# Designing a minibinder against a Chryseobacterium GLPGLI family protein

A β-sheet that mixes oily and charged side chains poses a double problem for a binder: it must cover the nonpolar patches while leaving the polar groups between them either a partner or access to water. The site considered here, on a GLPGLI family protein from Chryseobacterium, is such a surface, bordered by loops and a helix. The binder is a helical protein of 93 residues.

Target sequence, possibly one domain of the protein: MSNNIIYMISKHKVFVISFFTSISIYAQKTNEYRFLAKGQYDSKIYEKLERKDGNKVYLWHKIEETMENNPGIAFTEFHVQINCNTKMSILKSSVTHWRDGTVQKFDDPFNKEVPITDLNSFLGVSYVNHCVK

Starting binder: MDIKKDVLFFLYTIIKFINSAFGIEKDNEKYKKLEDLVDEISKKDSDFDDLIEYVEKFADILEDFLENEDEDQKDYYIDQVKAFLEKLKKKKK

Every structure and binding change described here is a model's prediction, not a measurement.

At the start, binder helix 1 lies across the sheet, with F9 against target F106, K16 beside target E65, and F17 among target F78, L91, F110 and L123. Helix 4 meets the target loop around F110. Each mutant is made from and compared with the template, the best design so far, and its swaps are carried forward only if it becomes the new template.

Mutant 1. The swap F9→Y, in helix 1, is predicted to be harmful. The original ring rests against target T96, Q104, K105 and F106. Tyrosine adds only a hydroxyl, which may be costly to bury here without a hydrogen-bond partner. The mutant has no reliable modelled placement against which to check that idea.

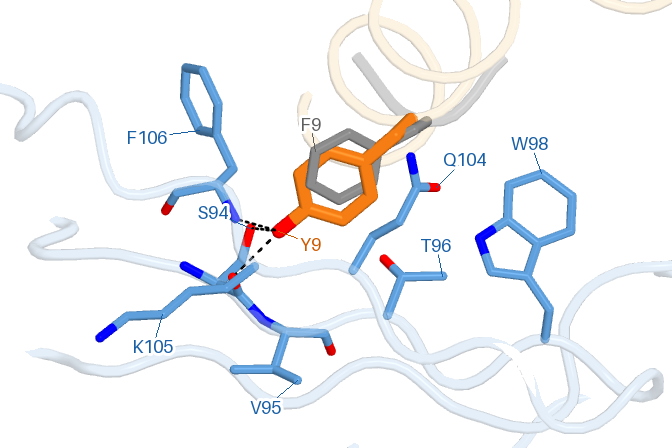
F9→Y near target T96, Q104, K105 and F106, with the old side chain in gray, the new one in orange and the target's residues in blue. Here and below, any dashes link polar atoms that lie close in one sampled model; the text goes by what most predictions agree on, which may be fewer bonds.

Mutant 2. With F17→K, two turns along the same helix, predicted binding is greatly reduced. The phenylalanine sits in a hydrophobic cluster formed by target F78, L91, F110 and L123, and the lysine version cannot be placed with confidence. The likely cost is twofold: a broad nonpolar surface is lost, and a charge arrives where it would have to shed water.

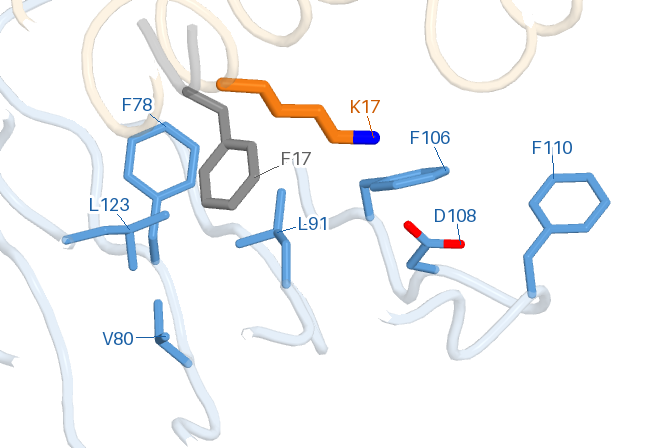
F17→K among target F78, L91, F110 and L123.

Mutant 3. Together, A21→Y at the end of helix 1 and F22→N in the following loop are expected to reduce affinity. Binder A21 makes a backbone hydrogen bond to target S121, while binder F22 only grazes target D118 and S121. No dependable complex emerges for the pair. Tyrosine may crowd the helix end, or asparagine may remove useful nonpolar bulk, but the two effects cannot be separated.

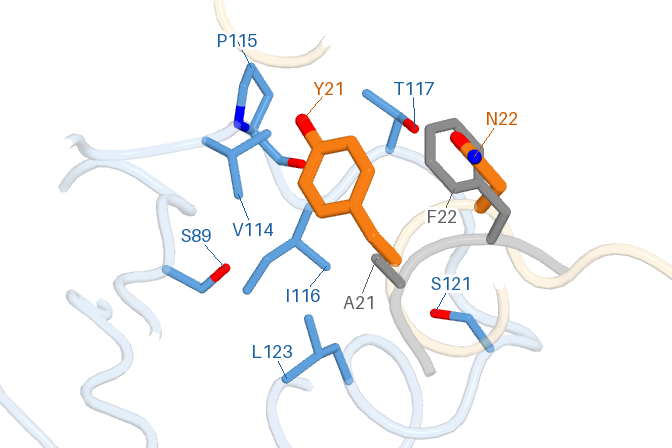
A21→Y and F22→N, laid onto the template's pose, near target V114, P115, T117 and S121.

Mutant 4. Predicted binding is improved by N28→K, in helix 2. Neither residue keeps a lasting contact with the target, so the effect appears indirect. Elsewhere, binder F9 and T13 reach target S94, the latter through a hydrogen bond, and T13 also meets target F110. Binder K16 loses its salt bridge to target E65, binder F17 leaves target F78, and binder S20 loses its hydrogen bond to target H61. This exchange does not clearly explain the gain. The mutant becomes the template.

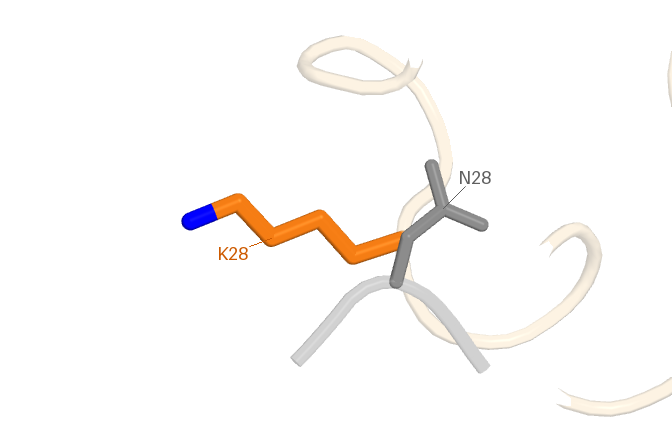
N28→K, with no target residue close enough to be drawn.

Mutant 5. In helix 4, Y77→I is predicted to be very harmful. The template's tyrosine leans on target F110, whereas the mutant finds no convincing position on the target. A shorter, branched side chain may fail to reach that ring, or may alter how helix 4 packs within the binder.

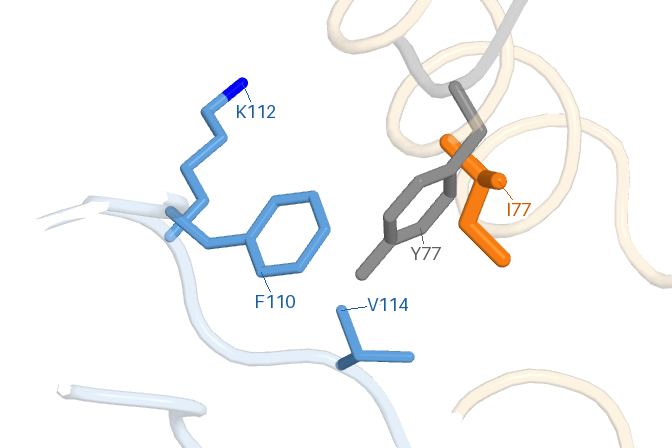
Y77→I beside target F110, K112 and V114.

Mutant 6. The charge reversal K16→E, in helix 1, is expected to reduce affinity sharply. Lysine lies against target I63 and F78. Glutamate keeps only the F78 contact and brings its negative charge close to target E65. The binder shifts, and its Y12 loses a hydrogen bond to that same E65. Repulsion between the carboxylates is the probable cause, which suggests that charge matters here even though the template shows no salt bridge at this position.

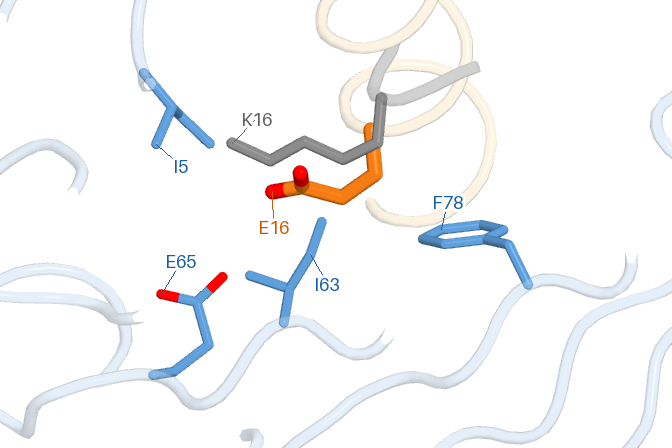
K16→E near target I63, E65 and F78.

Mutant 7. When A21→L and F22→L are combined, predicted binding is much reduced. In the current template, both original residues touch target V114 and make backbone hydrogen bonds to target T117, and binder F22 also contacts target P115. The mutant's placement is uncertain. As in mutant 3, a small residue grows while an aromatic ring disappears, and either change could disturb the turn out of helix 1.

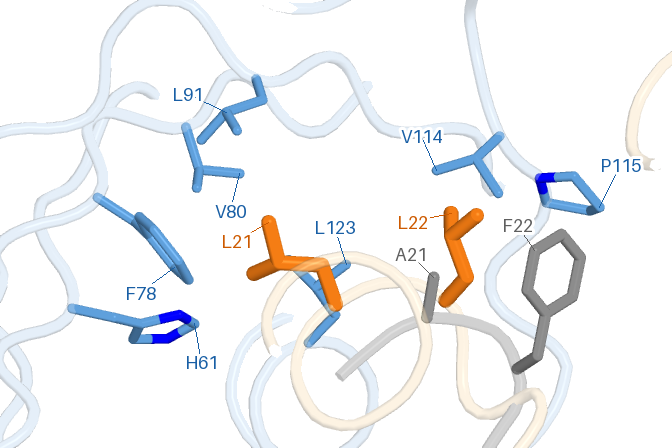
A21→L and F22→L, laid onto the template's pose, near target L91, V114, P115 and L123.

Mutant 8. The swap A83→F, in helix 4, is predicted to be strongly harmful. Alanine has no persistent partner on the target, and the new ring reaches target P109 and F110. However, the binder moves, and helix 1 gives up contacts with target W98 and T76 and its hydrogen bond to target S94. Added bulk at the edge seems to gain local packing at the expense of the main helix's fit.

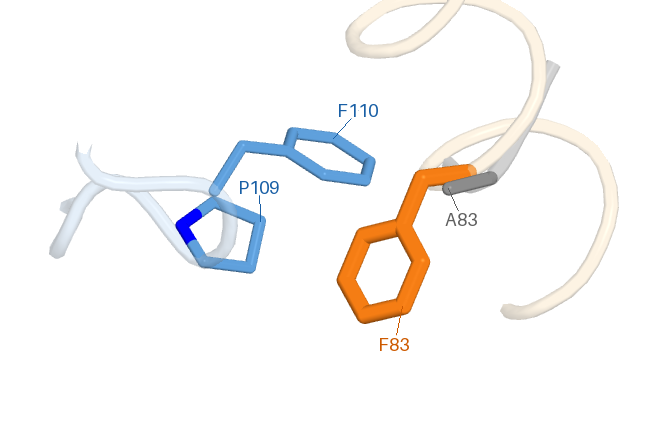
A83→F beside target P109 and F110, with the old binder laid onto the new pose.

Mutant 9. Pairing Y12→Q with F17→Y, both in helix 1, is expected to reduce affinity greatly. Binder Y12 hydrogen-bonds to target E65 and lies along target I73 and T76, while binder F17 is surrounded by target L91, F110, V114 and L123. The mutant yields no trustworthy complex. Glutamine gives up a flat packing surface and the new tyrosine brings a hydroxyl into oily surroundings, so either or both may be responsible.

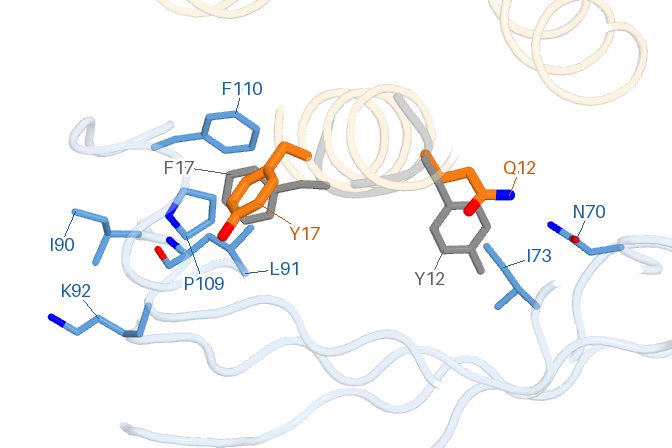
Y12→Q and F17→Y, laid onto the template's pose, near target N70, I73, L91 and F110.

Mutant 10. Predicted binding is reduced by Y76→L, in helix 4. Tyrosine contacts target F110 and K112 and hydrogen-bonds to the backbone of target N111. Leucine keeps the packing and adds target V114, but its side chain cannot make that bond. The binder shifts, and its Y12 loses the hydrogen bond to target E65. This loop, with its accessible backbone, may prefer a ring with a polar tip.

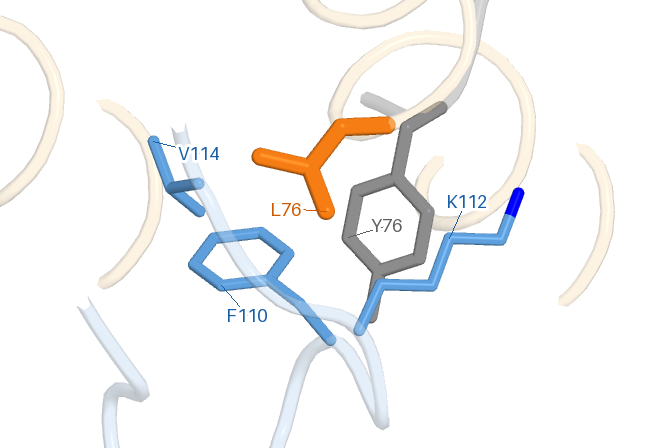
Y76→L against target F110, K112 and V114, with the old binder laid onto the new pose.

Mutant 11. The combination of F10→W in helix 1 and E35→D in helix 2 is predicted to be highly harmful. Binder F10 presses against target F106, but tryptophan merely brushes target Q104 in a displaced complex. Binder E35 has only a glancing contact with target Q40, and aspartate has no stable one. A poor fit of the larger ring is the more plausible explanation, although neither swap is tested alone.

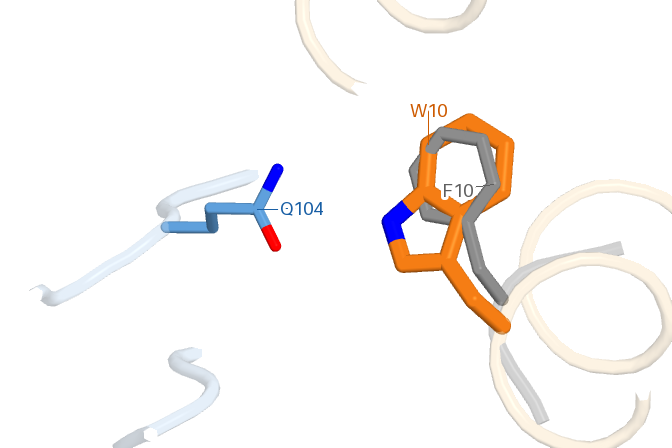
F10→W near target Q104, with the old binder laid onto the new pose.

Mutant 12. With F9→L, predicted binding is essentially unchanged. Leucine retains the contacts with target T96, Q104 and F106 and lets go of target S94 and K105. Nearby, binder T13 trades its hydrogen bond to target S94 for contact with target F106. Position 9 apparently does not require an aromatic ring, and a sizeable hydrocarbon can serve. The template keeps its phenylalanine.

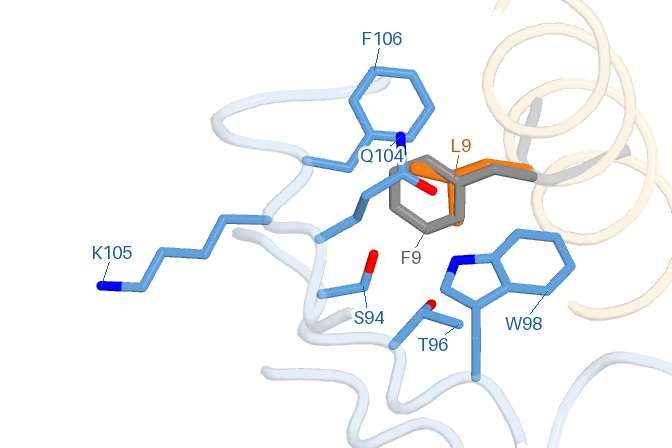
F9→L beside target S94, T96, Q104 and F106.

Mutant 13. Near the end of helix 1, S20→H is expected to reduce affinity severely. Serine touches target F122 and L123 and makes backbone hydrogen bonds to target S121 and L123. Histidine preserves those bonds and adds both packing and a hydrogen bond with target H61. The binder shifts, its L8 leaving target W98 and its Y12 losing the bond to target E65. The local contacts look favorable and do not explain the result, though burying a rigid, polar ring may cost more than the new bond repays.

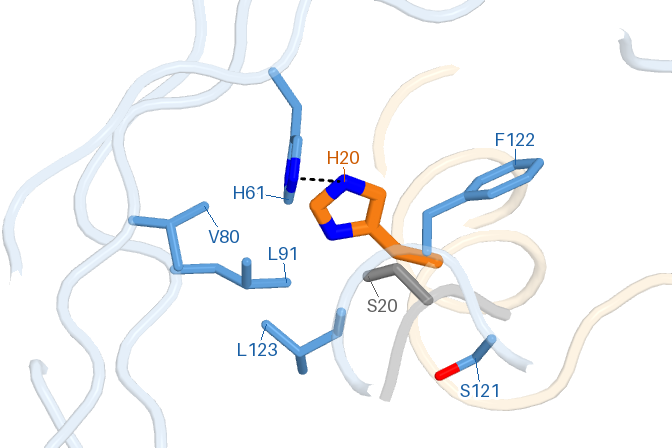
S20→H among target H61, S121, F122 and L123.

Mutant 14. At the same position, S20→L is expected to enhance affinity. Where serine rests only on target F122 and L123, leucine spans target H61, I63, F78 and F122, with backbone hydrogen bonds to F122 and L123. The binder shifts, and its K16 regains the salt bridge to target E65. Binder L8 and Y12 suffer the same losses as in mutant 13, so those losses alone cannot account for the histidine result. The contrast suggests a largely hydrophobic hollow that serine underfills and an aliphatic side chain suits. This mutant, carrying K28 and L20, becomes the template.

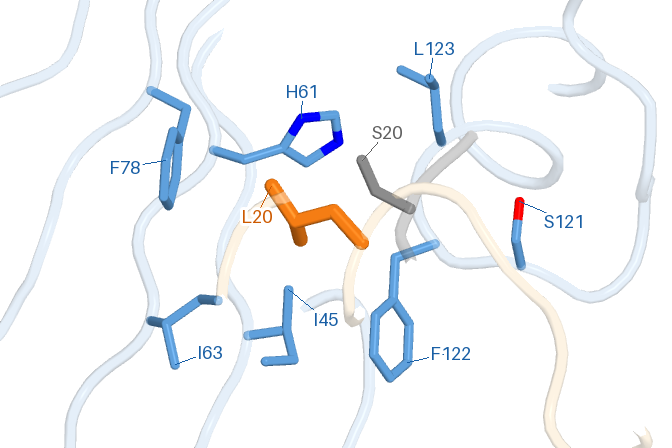
S20→L among target H61, I63, F78 and F122.

Mutant 15. Making K16→R in helix 1 along with G23→P in the following loop is predicted to be helpful. Arginine keeps lysine's contacts with target I63 and F78 and its salt bridge to target E65. Proline replaces glycine's backbone hydrogen bond to target D118 with packing against target D118 and N120. Binder N19 and I24 also engage target Q40, and I24 reaches target G39. Arginine offers a broader charged group and proline may stiffen the loop, but neither can be credited separately. Both swaps enter the template.

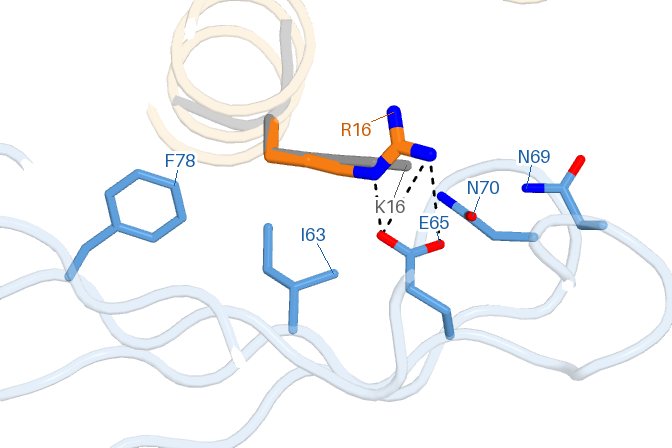
K16→R near target I63, E65 and F78.

Mutant 16. With F9→A, predicted binding is reduced. Alanine still touches target T96 and F106 and picks up target W98, but loses target Q104 and K105. Binder T13 also slips away from target F106. Taken with the tyrosine and leucine mutants, this suggests that position 9 needs both bulk and nonpolar character, and that a methyl group covers too little of the sheet.

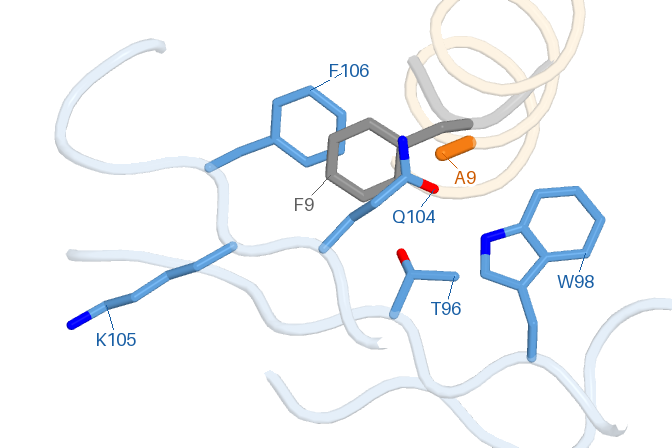
F9→A beside target T96, W98, Q104 and F106.

Mutant 17. In the middle of helix 1, T13→Y is predicted to be very harmful. Threonine contacts only target F106. Tyrosine also reaches target F78, L91 and S94 and hydrogen-bonds to target D108, while binder F10 parts from target F106 and binder I24 from target G39. The contacts give no clear reason for so large a drop. One possibility is that the ring wedges between helix and sheet, loosening the fit of its neighbors.

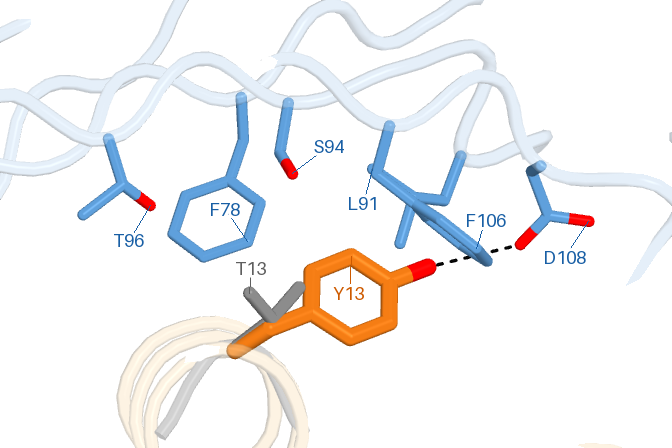
T13→Y among target F78, L91, S94, F106 and D108.

The best design overall is mutant 15, which carries K16→R, S20→L, G23→P and N28→K. Its predicted binding is greatly improved over the start, and its interface is modelled with confidence.

Final binder: MDIKKDVLFFLYTIIRFINLAFPIEKDKEKYKKLEDLVDEISKKDSDFDDLIEYVEKFADILEDFLENEDEDQKDYYIDQVKAFLEKLKKKKK

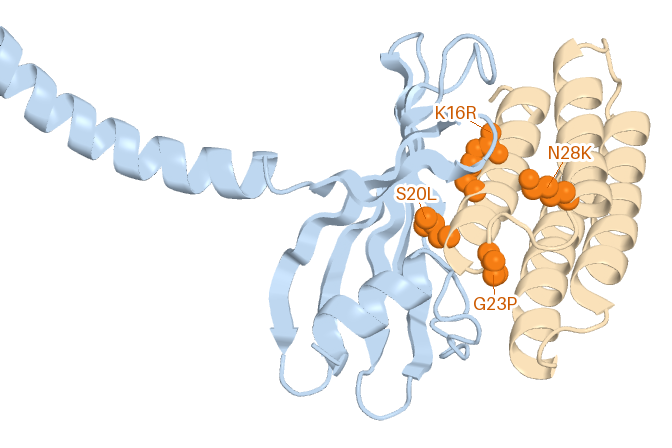
The whole final complex, with the target in pale blue, the binder in pale orange and the side chains that differ from the start as orange spheres.

For this target, the predictions favor a binder whose first helix lays a well-fitted nonpolar face across the sheet. Binder position 9 takes phenylalanine or leucine against target F106, position 17 suits phenylalanine near target L91 and L123, and position 20 does best with leucine between target H61, I63, F78 and F122. Binder position 16 calls for a long, positive side chain that can lie over target F78 and pair with target E65. In helix 4, tyrosines at 76 and 77 are preferred to the aliphatic replacements tried. Lysine at 28 is favored for reasons the contacts leave open, and proline at 23 is supported only in company with arginine at 16. Binder F10, Y12, A21 and F22 are prudently kept, although the evidence comes only from paired swaps.

The predictions argue against a negative charge at binder position 16, lysine at 17, histidine at 20, tyrosine or alanine at 9, and large rings at 13 or 83. Several of these add contacts and still lower predicted affinity, so extra bulk is best reserved for places where the target appears to offer both room and matching chemistry.